# A nanobody against a DUF3067 family protein

The target was a DUF3067 family protein from the green algal class Trebouxiophyceae, possibly a single domain of it. Its site combined a helical face, a stretch of strands and nearby loop residues.

Target sequence: MEKARLRLSRTFETPSISGQELRDLIVEKWGRSYDTRLHKRGQRMYLQIMWKFLEQRSFHLNENEYQAQLDAVAEYLTLWRVGPTVRAAIRSAPPRGPGYTGGGGARAVSIPLDVQVDGARSGEWDSF

Starting nanobody: EVQLVESGGGLVQAGGSLRLSCVASGINIEDYMMAWYRQPPGNERDWVATILDGFTLYADSVKGRFTVSRDNAKNTLYLQMNSLEPEDTATYYCWDNYHSIWGQGTLVTVSS

In silico complex, binder last:
Amino acid sequence: MEKARLRLSRTFETPSISGQELRDLIVEKWGRSYDTRLHKRGQRMYLQIMWKFLEQRSFHLNENEYQAQLDAVAEYLTLWRVGPTVRAAIRSAPPRGPGYTGGGGARAVSIPLDVQVDGARSGEWDSF
Amino acid sequence: EVQLVESGGGLVQAGGSLRLSCVASGINIEDYMMAWYRQPPGNERDWVATILDGFTLYADSVKGRFTVSRDNAKNTLYLQMNSLEPEDTATYYCWDNYHSIWGQGTLVTVSS
């Protein structure tokens, strides 16, 4: 029973993801608490893991602000049921994470999200 | 470049209401995760509310009393604050996640 539950859990990974789990995935994969961004471009939502990070002296948020932002990001990922997508994308990403490239550029890790956008549905979330 | 300008703060008695505005320029707020934070006197900045693509999230302390919204045509983020309590006294800041930009803040003082 327990082994079957574990295998099923791994096959149909929990759609919810907490801010702490998202942070742990990023840190385990790339070693730093990297900044995250959500944005919509056209009809597609993107999660980006940016090259700036909390442990950096010049980072624009303190620990509490960073965690609050990451918790909000994770709530949206949970709402959209894309926790498994994000886990898989981070786990399968190259070990070379976000960072500055030679020649003065920078590279984020960009994860496209399969989000169903419905104007009526989006408005109803706040009402209920 | 990118700017966020908050307004609408002021002095209000407990139980009262205020509506804060955050006018954005240099970006289209429709596409980005936007948030309100507040900084009580002598304390760290606390998260209040977040909006992205019509979905809203609220801190437990304001849920049911505050409503975040936006008017995309005016490129303006709003915070409607009802049933205000003295503990809501703070400088309120607008935050743009994507560009990592704060506004200058607007002071709300709630008197007993």
């Amino acid at each position: 029973m327990e082994k079957a539950r574990l295998r099923l859990s791994r096959t149909f990974e929990t759609p919810s993801i907490s801010g702490q789990e998202l942070r742990d995935l990023i840190v385990e994969k790339w070693g730093r608490s990297y900044d995250t961004r959500l944005h919509k471009r056209g009809q597609r939502m993107y999660l980006q893991i940016m090259w700036k990070f909390l442990e950096q002296r010049s980072f624009h948020l303190n620990e509490n602000e960073y965690q609050a932002q990451l918790d909000a990001v994770a709530e949206y990922l949970t709402l959209w049921r894309v926790g498994p997508t994000v886990r898989a994308a981070i786990r399968s990403a190259p070990p070379r994470g976000p960072g500055y490239t030679g020649g003065g550029g920078a590279r984020a890790v960009s994860i496209p999200l399969d989000v169903q956008v419905d104007g009526a549905r989006s408005g109803e979330w706040d009402s209920f | 470049e990118v700017q966020l300008v908050e307004s609408g703060g002021g002095l209000v008695q407990a139980g009262g209401s205020l509506r804060l505005s955050c006018v954005a320029s240099g970006i289209n707020i429709e596409d980005y995760m936007m948030a309100w934070y507040r900084q009580p006197p002598g304390n760290e900045r606390d998260w209040v509310a977040t909006i992205l693509d019509g979905f809203t999230l609220y801190a437990d302390s304001v849920k049911g009393r505050f409503t975040v919204s936006r008017d995309n045509a005016k490129n303006t983020l709003y915070l409607q604050m009802n049933s205000l309590e003295p503990e809501d006294t703070a400088t309120y800041y607008c935050w743009d996640n994507y560009h990592s930009i704060w506004g200058q803040g607007t002071l709300v003082t709630v008197s007993s």

All structures and outcomes were computed, with each verdict resting on a predicted interface rather than an experiment. Each variant was made from the reference, the best design up to that point, and compared with it. Numbering runs sequentially along each chain and follows no antibody scheme.

## CDR2 and CDR3 across the site

The first variant was D53Y+L57S. Binder Asp53 had formed a salt bridge with target Lys40, while Leu57 lay against the target helix at Ala72, Glu75 and Tyr76. The modelled interface deteriorated sharply, and the nanobody could not be placed reliably. Losing the charge pair, the hydrophobic cover or both may have been responsible.

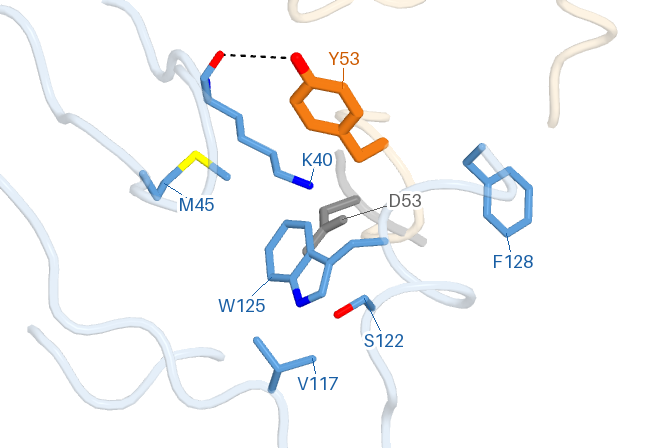
D53Y near target Lys40 and Met45, with the old side chain gray, the new one orange and target residues blue. These views use one predicted model apiece and draw its polar contacts as dashes; the text goes by what most predictions agree on, which may be fewer bonds.

S100P replaced a CDR3 serine that hydrogen-bonded to target Arg37 and rested against His60. The modelled interface was essentially unchanged. Proline kept only the His60 contact, suggesting that the hydrogen bond was dispensable.

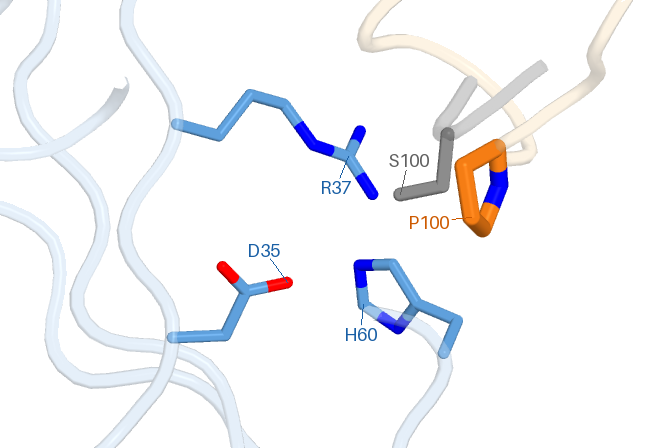
S100P beside target Asp35, Arg37 and His60.

S100G removed the same side chain altogether, and again the modelled interface held steady. Glycine merely grazed target Arg37 and His60, so close packing here also seemed to matter little.

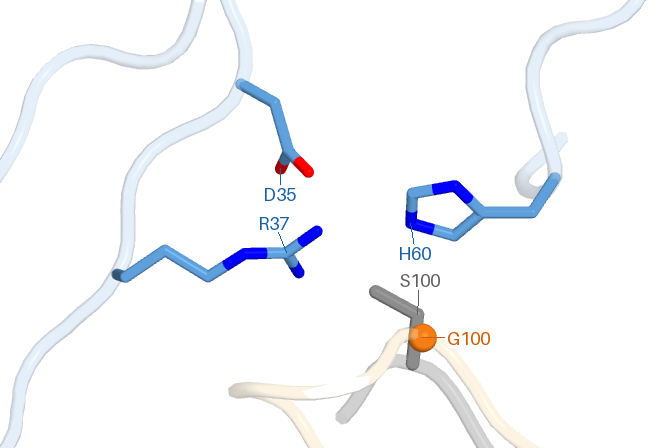
S100G with target Asp35, Arg37 and His60.

T50L+S100Q changed that serine along with binder Thr50, which touched target Tyr76. A large deterioration followed, leaving no dependable model of the complex. Given the earlier tolerance at position 100, crowding by leucine was a plausible cause, although glutamine was never tested alone.

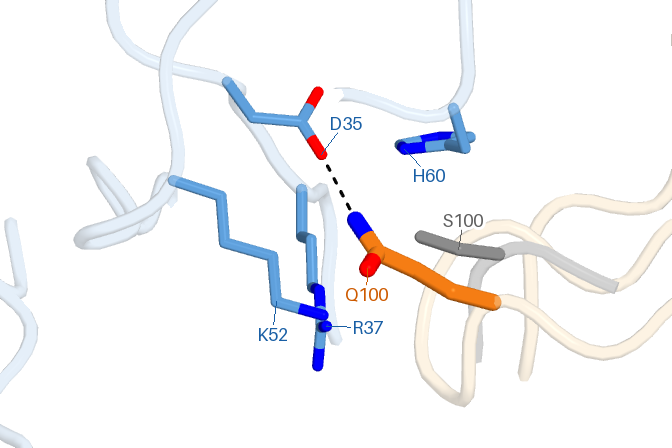
S100Q among target Asp35, Arg37, Lys52 and His60.

N97W+S100T altered the serine and binder Asn97, which lay against target Arg37 and hydrogen-bonded to Gln69 and the backbone of Thr36 and Leu38. The modelled interface deteriorated. Tryptophan contacted target Arg37, Gln69 and Val73 without those bonds, and threonine only brushed Lys52 and His60. Binder Tyr98 lost its backbone hydrogen bond to target Arg37, though binder Phe55 gained contact with target Trp80. Added bulk probably could not replace an amide linking strand and helix, but the two substitutions were not separated.

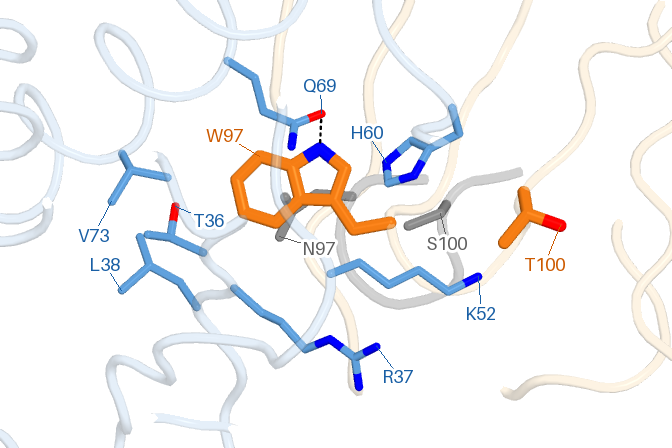
N97W+S100T with target Thr36, Arg37, Leu38, His60 and Gln69.

## CDR2 and the hydrophobic patch

G54L added a side chain where the binder's glycine had no consistent target contact. This made no real difference to the modelled interface. Leucine reached target Ala120, apparently too peripheral a contact to matter.

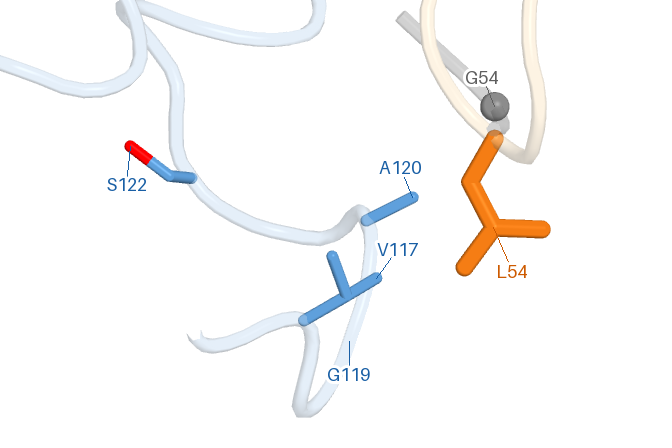
G54L near target Val117, Gly119, Ala120 and Ser122.

L52W+D53Y exchanged two neighbours for aromatics. Binder Leu52 had nestled among target Leu38, Met45, Tyr76 and Trp80, its backbone hydrogen-bonded to Tyr76, while binder Asp53 paired with target Lys40. The modelled interface deteriorated severely, with no trustworthy placement. Tryptophan may have overfilled the patch, but the salt bridge was removed too.

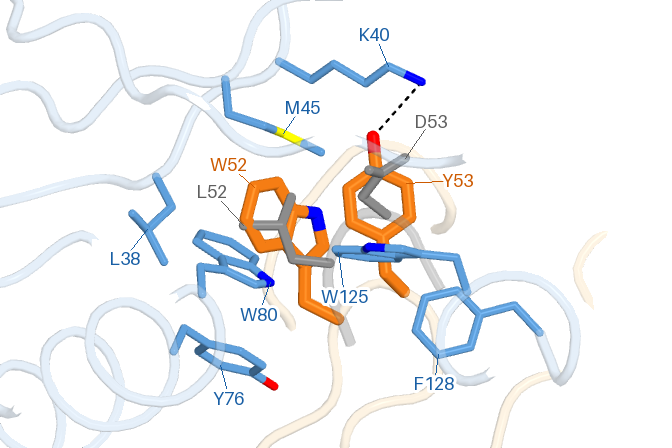
L52W+D53Y with target Leu38, Lys40, Met45, Tyr76 and Trp80.

L57G stripped away the side chain covering target Ala72, Glu75 and Tyr76. On its own, this made the modelled interface deteriorate greatly, and the binding arrangement became uncertain. Leucine's cover of the helix thus seemed important, which could also account for D53Y+L57S.

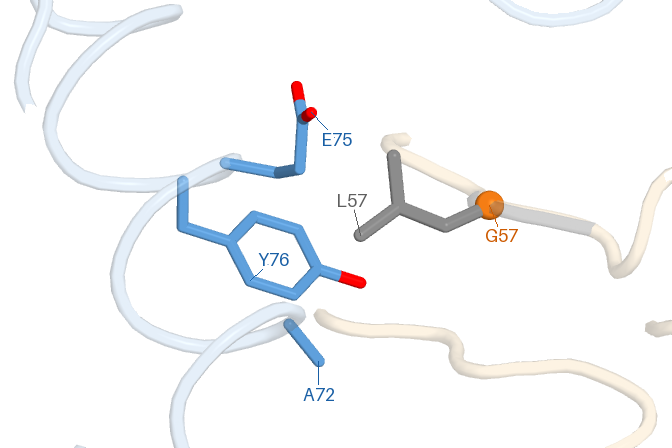
L57G, laid onto the reference's pose, beside target Ala72, Glu75 and Tyr76.

L52G took the leucine out of the patch formed by target Leu38, Met45, Tyr76 and Trp80. The deterioration was again large, and no reliable complex emerged. Glycine presumably left the hydrophobic surface unfilled and loosened the loop.

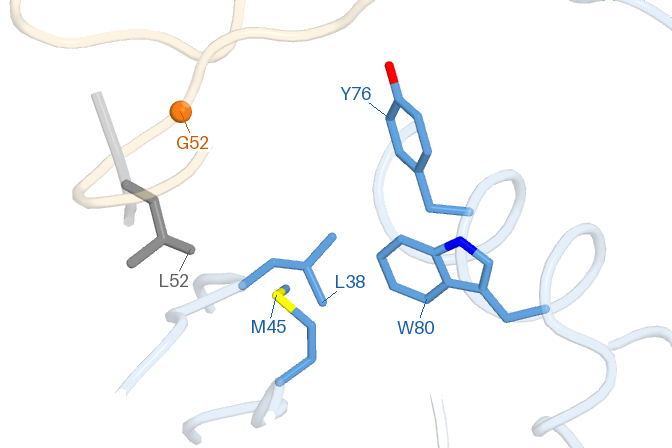
L52G facing target Leu38, Met45, Tyr76 and Trp80.

L52M put a longer, unbranched side chain into the same patch. The modelled interface improved, and this variant replaced the starting design as the reference. Methionine kept leucine's contacts and added target His39, while binder Met33 gained target Ala72 and binder Asp53 gained target Met45. A flexible hydrophobic chain probably fitted the space in a way that glycine or a bulky ring could not.

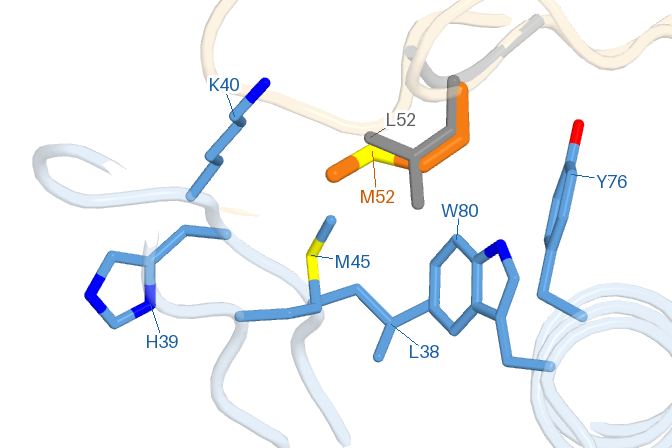
L52M among target Leu38, His39, Met45, Tyr76 and Trp80.

## The strand edge and the surroundings of target Tyr76

N97R replaced the binder asparagine that hydrogen-bonded to the target strand from Thr36 to Leu38 and to Gln69. The modelled interface deteriorated drastically, leaving the new contacts uncertain. Together with the tryptophan variant, this suggested a need for a compact amide, which can both donate and accept hydrogen bonds.

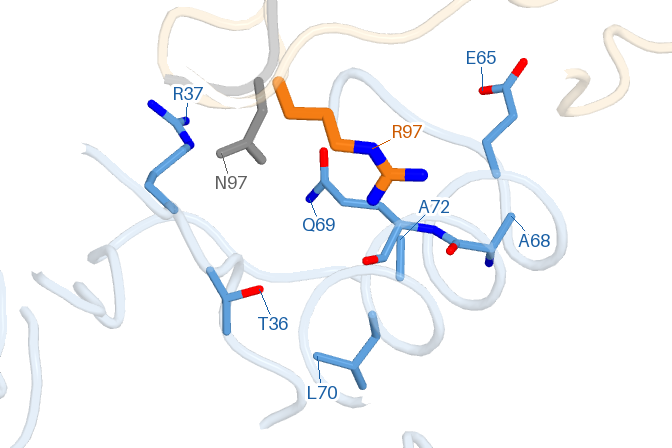
N97R, overlaid on the reference's pose, near target Thr36, Arg37, Glu65 and Gln69.

F55V shortened a CDR2 residue that touched target Tyr76 and Val117 and hydrogen-bonded to Tyr76 through its backbone. With valine the modelled interface improved, so the reference now carried L52M+F55V. Both interactions with target Tyr76 survived, the Val117 contact disappeared, and binder Thr50 reached target Ala72. The smaller side chain may have let the loop settle against the helix.

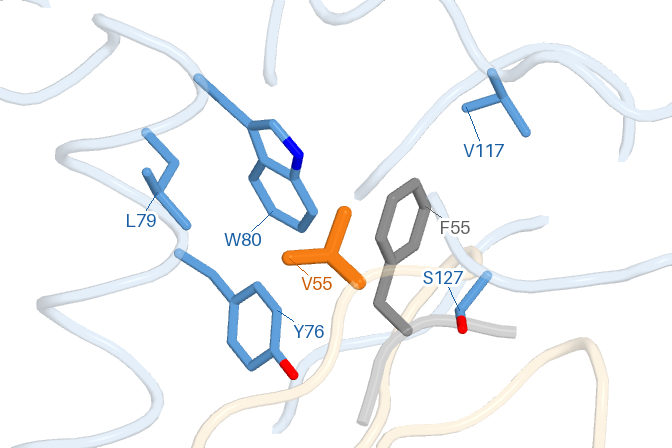
F55V with target Tyr76, Leu79, Trp80 and Val117.

T50G removed a threonine that by then contacted target Ala72 and Tyr76, with a backbone hydrogen bond to the latter. The modelled interface deteriorated. Glycine scarcely reached target Tyr76, although binder Ile51 gained a backbone bond to it. Since the variant containing T50L had also fared badly, an intermediate size appeared to suit this position.

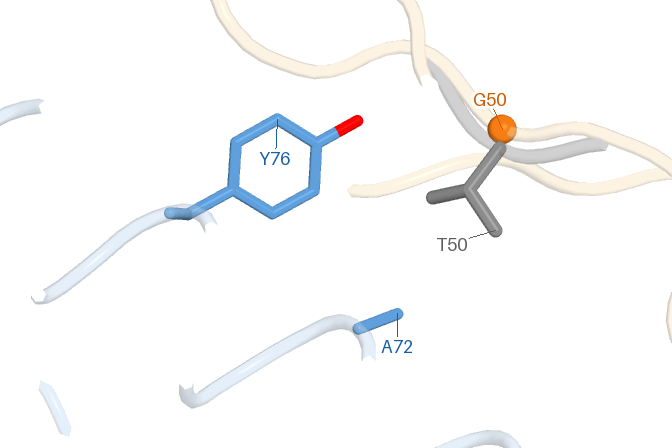
T50G beside target Ala72 and Tyr76.

## The strand face and neighbouring CDR2 positions

Y98F deleted the hydroxyl from a CDR3 tyrosine that lay on target Arg37 and His39 and made a backbone hydrogen bond to Arg37. The modelled interface stayed much the same, and tyrosine was retained. Phenylalanine reproduced these contacts, implying that ring and backbone did the work.

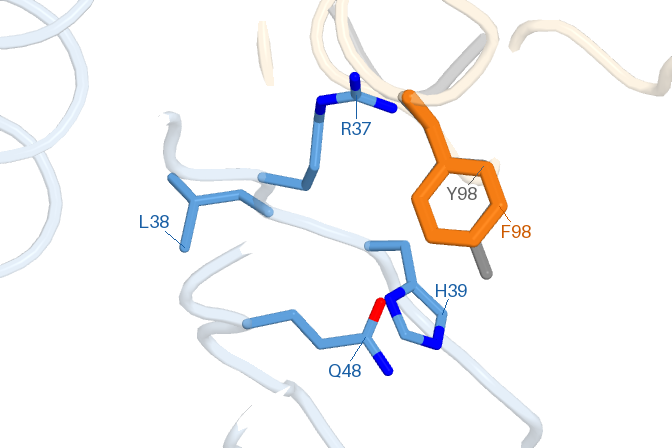
Y98F with target Arg37, Leu38, His39 and Gln48.

D31N+M52L neutralised a CDR1 aspartate bonded backbone to backbone with target Lys40, and restored leucine where methionine touched target Leu38, His39, Met45, Tyr76 and Trp80. The pair improved the modelled interface and was carried forward. Binder Asn31 kept the backbone bond and also leaned against target Lys40, while leucine held the patch but not His39. Binder Thr50 lost its contact with target Ala72 and its bond to Tyr76, and binder Asn97 lost its backbone bond to target Arg37.

These contacts did not readily explain the gain. Asparagine may have helped, since methionine had earlier outperformed leucine, but that comparison preceded F55V and D31N was never tested alone.

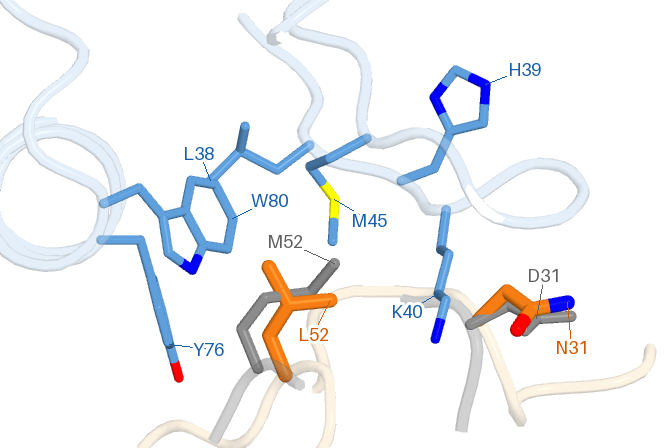
D31N+M52L with target Leu38, His39, Lys40, Met45, Tyr76 and Trp80.

T56A trimmed a CDR2 threonine that only skimmed target Tyr76. No clear change in the modelled interface resulted, and the reference stood. Alanine made equally faint contact, consistent with a marginal position, although binder Thr50 regained target Ala72.

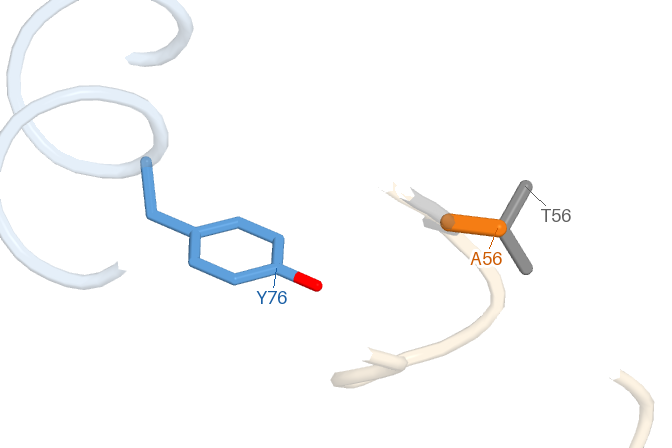
T56A next to target Tyr76.

## The aromatic residues of CDR3

Y98F was tried again on the newer reference, where the tyrosine still met target Arg37 and His39. The modelled interface neither improved nor deteriorated appreciably. The contacts persisted, again suggesting little role for the hydroxyl.

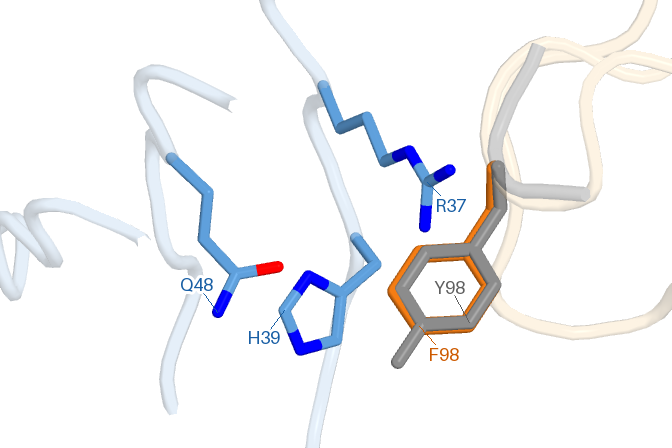
Y98F against target Arg37, His39 and Gln48.

W95I+Y98W changed that tyrosine together with binder Trp95, which rested on target His60 and Leu61 and hydrogen-bonded to Gln69. Here the modelled interface deteriorated. Isoleucine hardly reached the target loop and lacked the bond, whereas binder Trp98 kept tyrosine's contacts and added target Gln48. Binder Asn97 traded its bonds to the backbone of target Thr36 and Leu38 for one to Arg37. Binder Asn31 stopped packing against target Lys40, while binder Thr50 recovered its earlier helix contacts. Losing the large ring at position 95 may have shifted CDR3, though either substitution could have contributed.

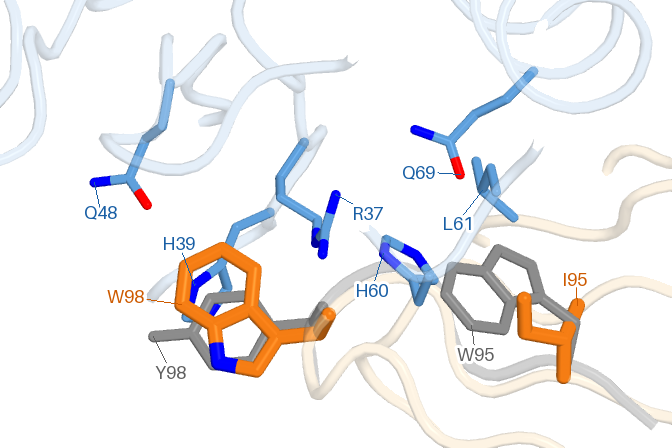
W95I+Y98W with target Arg37, His39, Gln48, His60, Leu61 and Gln69.

## The whole interface

The best design overall carried D31N+F55V, with position 52 back at leucine. Its modelled interface was confidently predicted and greatly improved over the start.

Final sequence: EVQLVESGGGLVQAGGSLRLSCVASGINIENYMMAWYRQPPGNERDWVATILDGVTLYADSVKGRFTVSRDNAKNTLYLQMNSLEPEDTATYYCWDNYHSIWGQGTLVTVSS

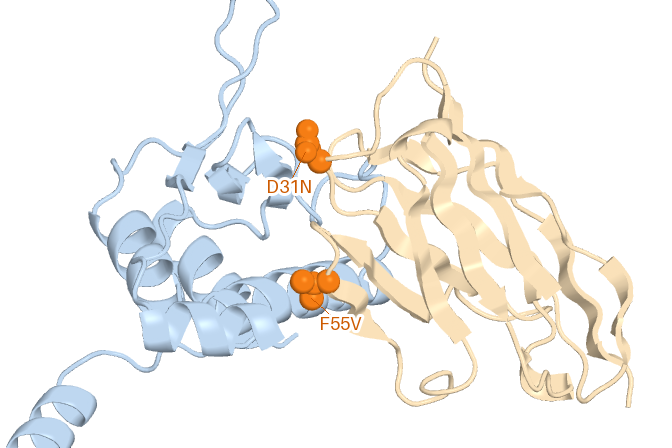
The final complex, with the target pale blue, the binder pale orange and the side chains changed by D31N+F55V as orange spheres.

In CDR2, the predictions favored moderately sized side chains around target Tyr76: leucine or methionine at binder position 52, leucine at 57, threonine at 50 and valine over phenylalanine at 55. Binder Asp53 and Asn31 met target Lys40 in the best design, though neither contribution was isolated. In CDR3, the predictions favored Asn97 for bonding to the target strand, Trp95 against target His60 and Leu61, and either tyrosine or phenylalanine at binder position 98.

Binder positions 54, 56 and 100 tolerated the single substitutions tried, without gain. The predictions argued against glycine at 50, 52 or 57 and against large residues at 97. Less certainly, because the evidence came from paired substitutions, they also disfavored leucine at 50, aromatics at 52 and 53, and a smaller side chain at 95.